Client: The target is the C2 domain of Rab-3-interacting molecule unc-10 from Caenorhabditis elegans. How does a minibinder satisfy a site that mixes greasy side chains, charged lysines and strand backbone in need of hydrogen bonds?

Target sequence: VLGEIQIALMAGRSGIDVEIIKAKNLVVKPGVKVCPAPYVKVYLMEGKQCIAKAKTNAATKTTSPLFQQHLIFNDSPKKKTLQVTVLGDYGRMERKVFMGISQIRLEDLELGSQPLIGWY

Starting binder: GNFFIFFGDMTLKEARKKAKEILKQRKKEGKFTKADKEIEKALEKGSDEDWDVQMDINMLLLEAAEQ

Computed backbone of the complex, before any changes:
């Protein structure tokens, strides 16, 4: 079973609202006794160029985190892609870990004031 | 398209190493571009916490997954 992330997308005059809602089925290595605190970094891309970036605060230490955090970009969704990276923070001088990546092509979506909610 | 690539619990150091392996494979296949060379330089000197280094790693991993 692969991990998934639930995201709500909206767009309007003020830009793009990316709500990172929650994730599920995140995986840790065998033998890990306390899972990391997940957090999400989002890059707003136009082609291969990053034009904006934002991140969530870390969630509680779980493989099914709840974020409910809005990331706002003051940009049009036209010709844009979101790169969504899930990272894990083990805390206190511990290494951050790379848990997964998602890519969302915004130009393929009809975004407006009504949230478009999906699993990725 | 839209997809999620899940790697499990991988350190940023391991992710950087995988990204370098992708670039090495591009050299073998004759697909190594000028842009790839700039990314390679960034991966050599940037820290694990560098947003630009992480973006470069993401891009390489996503492109590899689409093949």
């Amino acid at each position: 079973v692969l991990g998934e992330i639930q995201i709500a997308l909206m767009a309007g005059r003020s830009g793009i609202d990316v709500e990172i809602i929650k994730a599920k089925n995140l995986v840790v290595k065998p033998g890990v006794k306390v899972c990391p605190a997940p957090y999400v970094k989002v890059y707003l891309m136009e082609g291969k160029q990053c034009i904006a970036k934002a991140k969530t605060n870390a969630a509680t230490k779980t493989t099914s985190p709840l974020f409910q955090q809005h990331l706002i970009f003051n940009d049009s969704p036209k010709k844009k892609t979101l790169q969504v990276t899930v990272l894990g923070d083990y805390g206190r001088m511990e290494r951050k870990v790379f848990m997964g990546i998602s890519q969302i092509r915004l130009e393929d979506l009809e975004l407006g004031s009504q949230p478009l909610i999906g699993w990725y | 398209g839209n997809f999620f690539i899940f790697f499990g619990d991988m350190t940023l150091k391991e992710a950087r190493k995988k990204a370098k392996e992708i670039l090495k494979q591009r050299k073998k296949e004759g697909k190594f571009t000028k842009a790839d060379k700039e990314i390679e330089k960034a991966l050599e000197k940037g820290s694990d916490e560098d947003w630009d280094v992480q973006m470069d790693i993401n891009m390489l991993l996503l492109e590899a997954a689409e093949q």

Consultant: It has to cover nonpolar surface while giving buried polar groups partners to replace water. All the structures here, and the effects of each change, come from computer predictions rather than measurements.

Client: What happens with G1Q, F7L and E49D in the binder?

Consultant: They are predicted to be neutral, so the starting design remains the running best. Binder F7 lies against target F98 and I101, while the smaller leucine keeps only F98. Binder positions 1 and 49 stay peripheral, and N58 gains a hydrogen bond to target Q83.

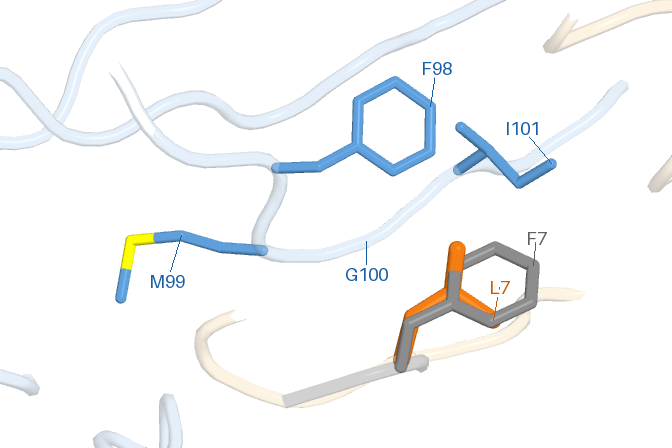
F7L near target F98 and I101, with the old side chain gray, the new one orange and target residues blue. In every panel, a dashed line is a polar contact in that particular model; some don't hold up in repeat predictions, and the text doesn't count them.

Client: What about F4I, G8D and D9E?

Consultant: Computed binding stays about level, and none is kept. In the binder's first strand, I4 gives up much of the phenylalanine's patch, retaining target S102 and adding Y120. Binder E9 preserves the aspartate's hydrogen bond to target Y90 and adds one to the target K29 backbone, without net benefit.

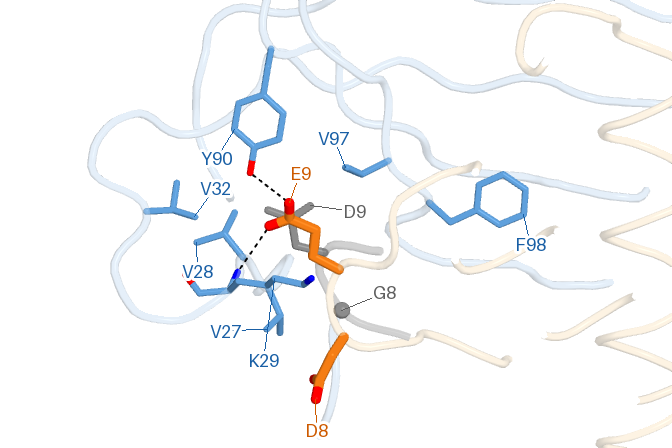
D9E and G8D near target V27, K29 and Y90.

Client: How do F3L, L12G and N58I fare?

Consultant: They are disfavored by the calculation, which cannot place this binder reliably. Originally, binder F3 makes a backbone hydrogen bond to target S102, L12 rests on target K96 and F98, and N58 hydrogen-bonds to target T85. Glycine removes packing and may loosen the first helix, while isoleucine's side chain cannot hydrogen-bond. Either could matter.

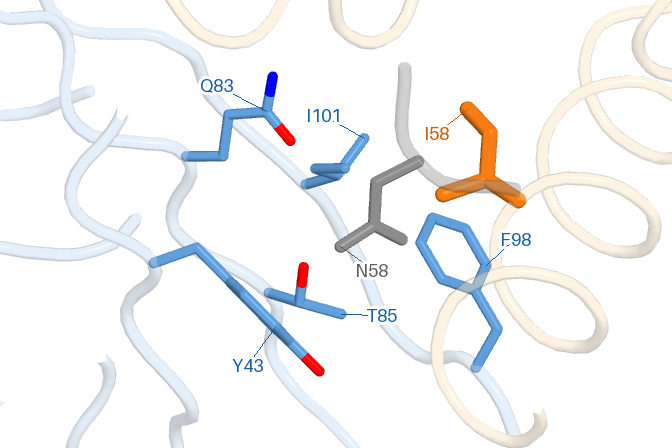
N58I near target Q83, T85 and I101.

Client: And F4R, Q54L and L62A?

Consultant: These are expected to reduce affinity. The bound arrangement is uncertain, so only the old contacts offer clues. Leucine cannot reproduce binder Q54's hydrogen bonds to target K41 and Y43, and alanine lacks L62's reach to target Q83, I101 and Q103. Arginine also replaces a ring lying on target G3 and G100. No single change can be blamed.

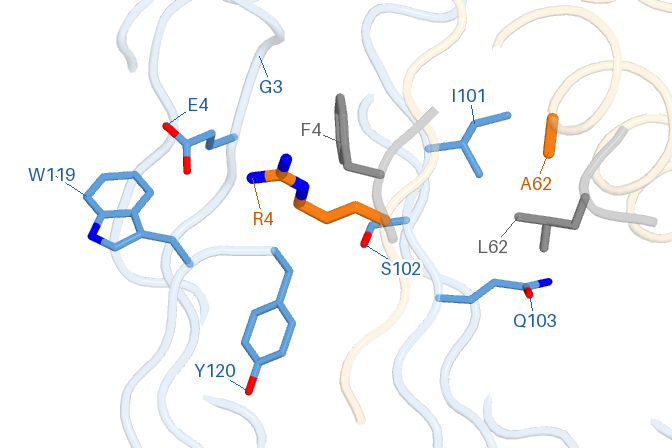
F4R and L62A near target G3, E4, I101 and Q103.

Client: What do L12K, E49D and N58A do?

Consultant: The modelled interaction gets weaker, with no dependable placement of the binder. Lysine puts positive charge where leucine met target K96 and F98, which may cause repulsion. Alanine at binder position 58, like isoleucine before it, cannot supply the side-chain hydrogen bond to target T85.

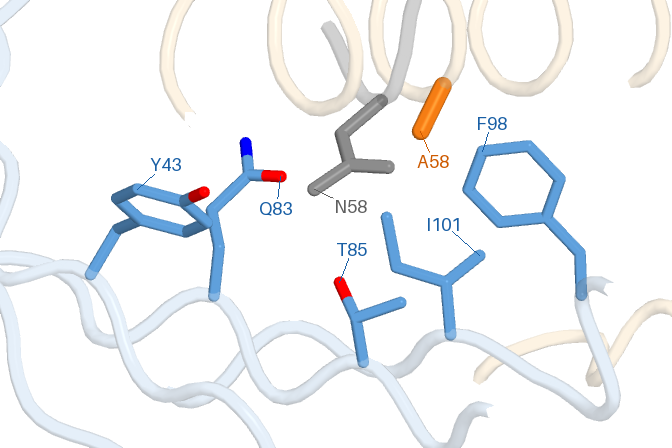
N58A near target Q83, T85 and I101.

Client: Suppose the changes are N2A, D9V and W51Q.

Consultant: Computed binding goes down, and the starting design stays the running best. The new geometry is unresolved. Binder W51, in the third helix, originally spreads across target K41, Y43, K53, A54 and K55. An indole suits aromatic neighbors and lysine's hydrocarbon stem, and glutamine probably covers them poorly. Valine also forfeits D9's hydrogen bond to target Y90, and alanine trims the residue touching target Y120.

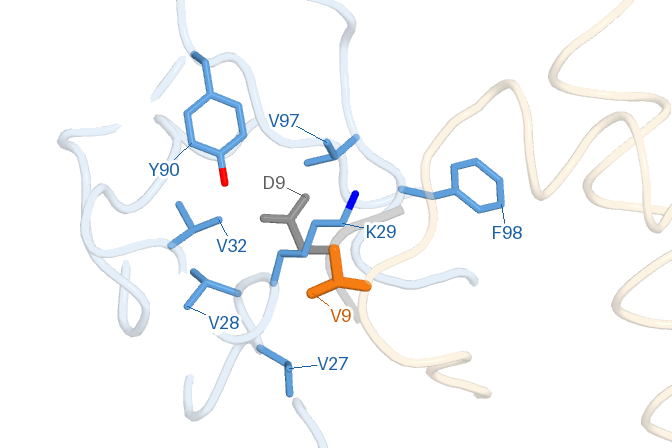
D9V near target V28, K29 and Y90.

Client: What about F7L, D9G and M59I?

Consultant: This design is expected to enhance affinity, and becomes the running best with all three changes. Binder G9 gives up the aspartate's contacts, including target Y90, but pairs its backbone with target F98. Binder L7 still covers target F98 and I101, adds G100 and makes a backbone hydrogen bond to target M99, while the unchanged G8 bonds to the target K29 backbone. I59 touches target K48 as methionine did. Glycine's flexibility may let this stretch settle against the target strand, though D9G is never tested alone.

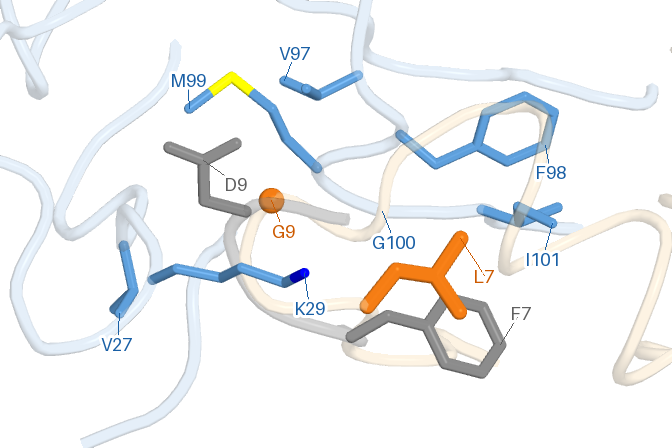
D9G and F7L near target K29, F98 and M99.

Client: On that background, what do F3L, I57A and L62M give?

Consultant: The modelled interaction gets much weaker, so they are dropped. Binder position 3 loses its backbone hydrogen bonds to target S102 and Q103, and A57 no longer reaches target F98. M62 keeps target I101 and Q103 but trades Q83 for S102. Fraying the strand while removing helix packing could explain so large a fall.

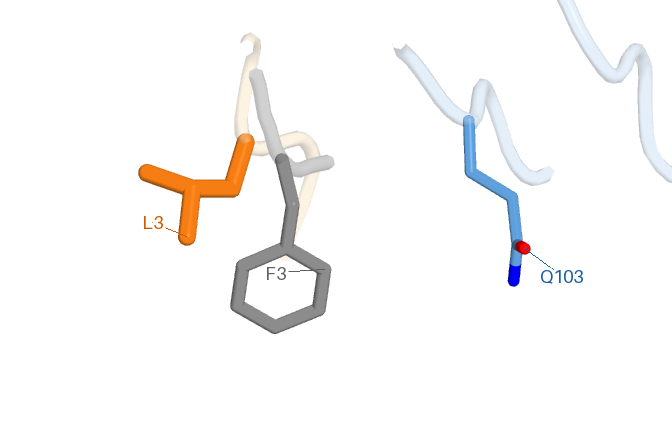
F3L near target Q103.

Client: How about F4W, F6Y and E66N?

Consultant: The calculation shows no real preference, and the running best stands. Binder W4 leaves target Y120, reaches target L26 and V86, and hydrogen-bonds to the target L2 backbone. Y6 adds target L2 alongside V27, while N66 loses the glutamate's hydrogen bond to target Q103. The gains and losses may cancel, or each may matter little.

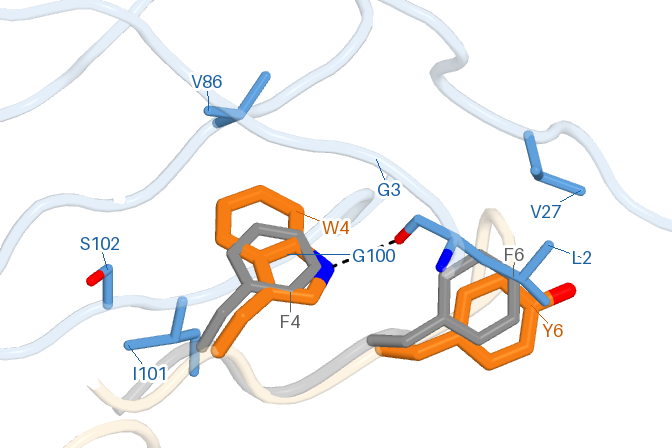
F4W and F6Y near target L2, V27 and V86.

Client: And I5V, F32Y and E66Q?

Consultant: Computed binding is essentially unchanged, so these are not carried forward. Valine, a good strand former like isoleucine, preserves the backbone pairing with target I101. Binder position 32 has no lasting target contact either way. Q66 only grazes target Q103, again suggesting that the glutamate's hydrogen bond is dispensable.

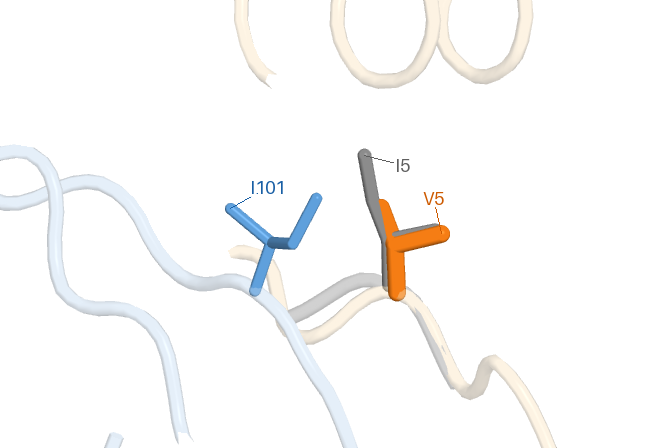
I5V near target I101.

Client: What follows from I5H, D52S and L62Q?

Consultant: They are predicted to be deleterious and are discarded. The binder sits differently, with H5 touching target I101 but no longer pairing with its backbone, and S52 lacking the aspartate's salt bridge to target K53. Q62 leaves the leucine's patch around target I101 and hydrogen-bonds to target Y43. With the whole binder shifted, causes are hard to separate from consequences.

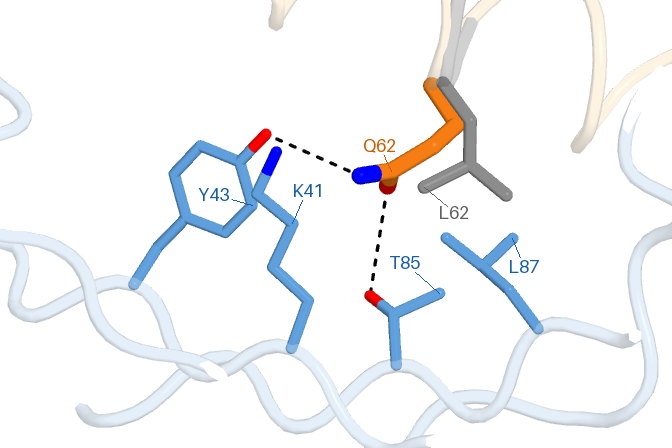
L62Q near target Y43, T85 and L87, with the old binder laid onto the new pose.

Client: What about G1Q, F4R and I5V?

Consultant: Computed binding goes up, and all three enter the running best. Binder V5 keeps its backbone pairing with target I101 and now nestles against that residue too. R4 only brushes target I101 and S102, whereas phenylalanine lay on target G3, G100 and Y120, and Q1 has no persistent partner. Arginine might benefit from the nearby negative charge of target E4, but these contacts do not clearly explain the gain.

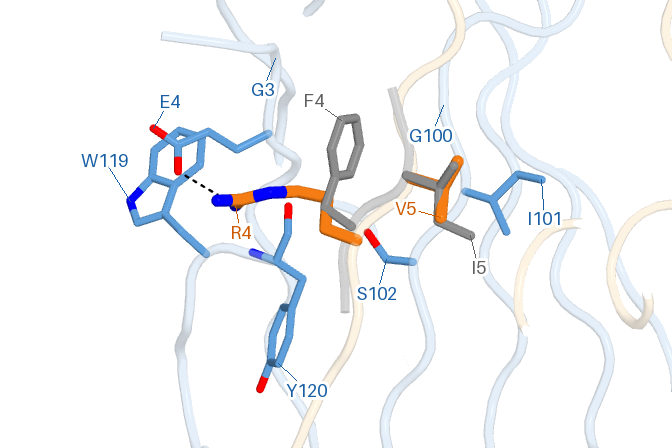
F4R and I5V near target E4, I101 and Y120.

Client: How do N2S, F3Y and R4F compare with that?

Consultant: They are disfavored by the calculation and left behind. The restored binder F4 contacts target G3, V86, M99 and G100, and S2 hydrogen-bonds to the target Q103 backbone. Position 3 remains marginal, while V5 loses its packing against target I101. This fits a preference for arginine at position 4 in this background, although the accompanying changes prevent a firm conclusion.

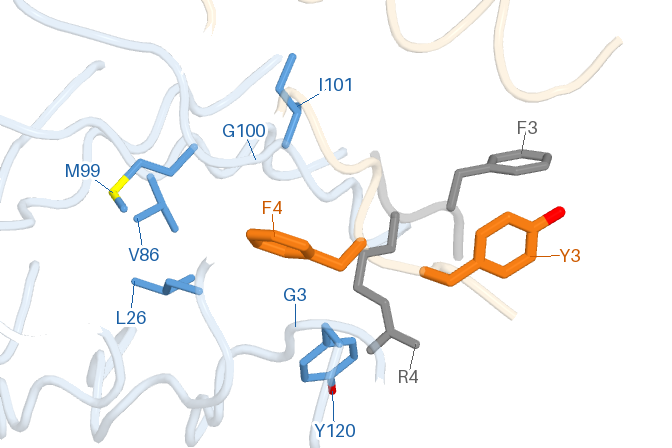
R4F and F3Y near target G3, V86, G100 and I101.

Client: What happens with A42I, K45N and L61F?

Consultant: The modelled interaction gets stronger, making this the running best. Binder positions 42 and 45, in the second helix, have no sustained target contact before or after. F61 leans on target I101 just as leucine did. The larger ring may fill that nonpolar space better, or the other changes may act through the binder's fold; the contacts leave this open.

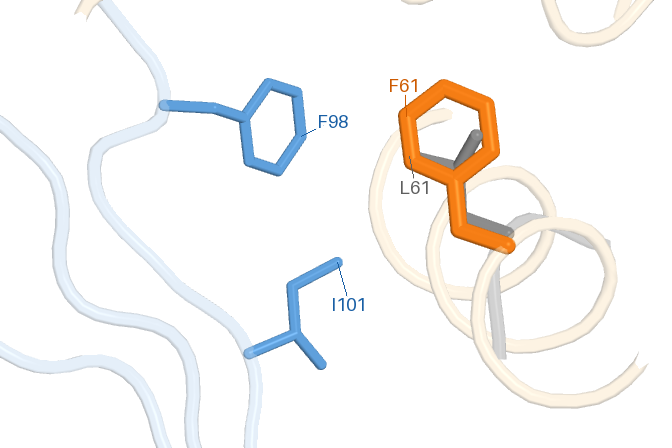
L61F near target F98 and I101.

Client: And F6L, L12Y and E14L?

Consultant: These are expected to reduce affinity sharply, so none is kept. Binder L6 retains target L2 but loses V1 and G3. Y12 touches target L87 and F98 but gives up both packing and backbone pairing with target K96. L14 cannot form the glutamate's salt bridge to target K29. The drop plausibly reflects several anchors failing together.

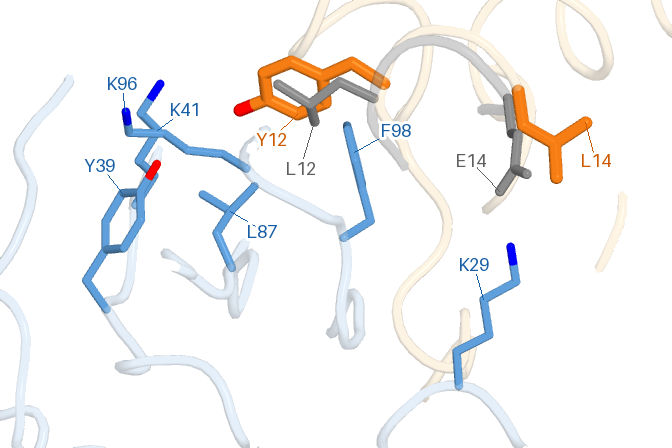
L12Y and E14L near target K29, L87, K96 and F98.

Client: What about L7F, L12I and E66Y?

Consultant: Computed binding goes down, leaving the running best in place. Binder I12 preserves leucine's contacts with target K96 and F98, and Y66 loses only a glancing touch on target Q103. F7, however, loses the backbone bond to target M99 and close packing on target F98 and I101. The ring may be too bulky for the closely paired backbone, making it the likeliest cause.

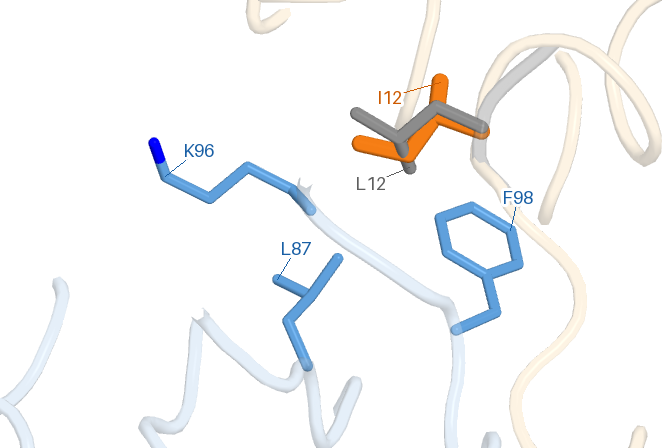
L12I near target L87, K96 and F98.

Client: Which design comes out best overall?

Consultant: The one carrying G1Q, F4R, I5V, F7L, D9G, A42I, K45N, M59I and L61F. The calculation favors it far above the start, and its interface is confidently predicted.

Final binder: QNFRVFLGGMTLKEARKKAKEILKQRKKEGKFTKADKEIEKILENGSDEDWDVQMDINILFLEAAEQ

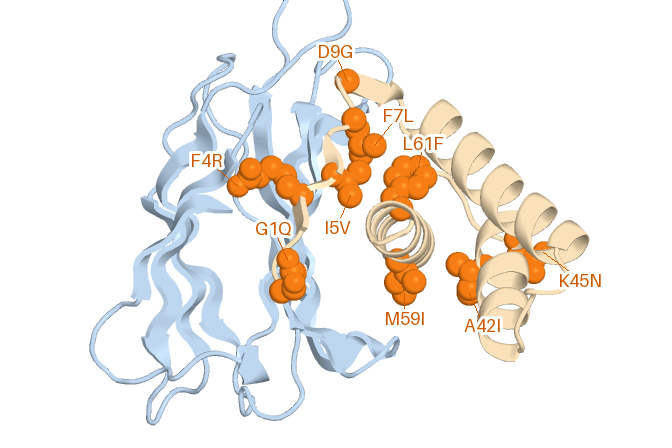
The final complex, with the target pale blue, the binder pale orange and side chains that differ from the start as orange spheres.

Client: So what does this target want from a binder?

Consultant: The predictions favor backbone pairing supported by nonpolar packing. Binder F3, V5, L7, G9 and M10 pair along the target strand from Q103 to F98, with leucine at 7 and glycine at 9 favored together. Hydrophobic side chains at binder 12, 57, 61 and 62 cover target F98 and I101, while aromatic F6 lies on the target's N terminus and W51 spans target Y43 and nearby lysines.

Polar positions call for matching partners. Binder Q54 hydrogen-bonds to target K41, and N58 to target Q83 and T85. Binder E14, E49 and E63 meet target K29, K96 and K48, and in the final model binder R4 forms a salt bridge with target E4.

The predictions disfavor designs that disturb the strand pairing, shrink the hydrophobic anchors, or put nonpolar residues at binder 14, 54 or 58. Because the changes come in groups, each of these positional preferences remains an inference.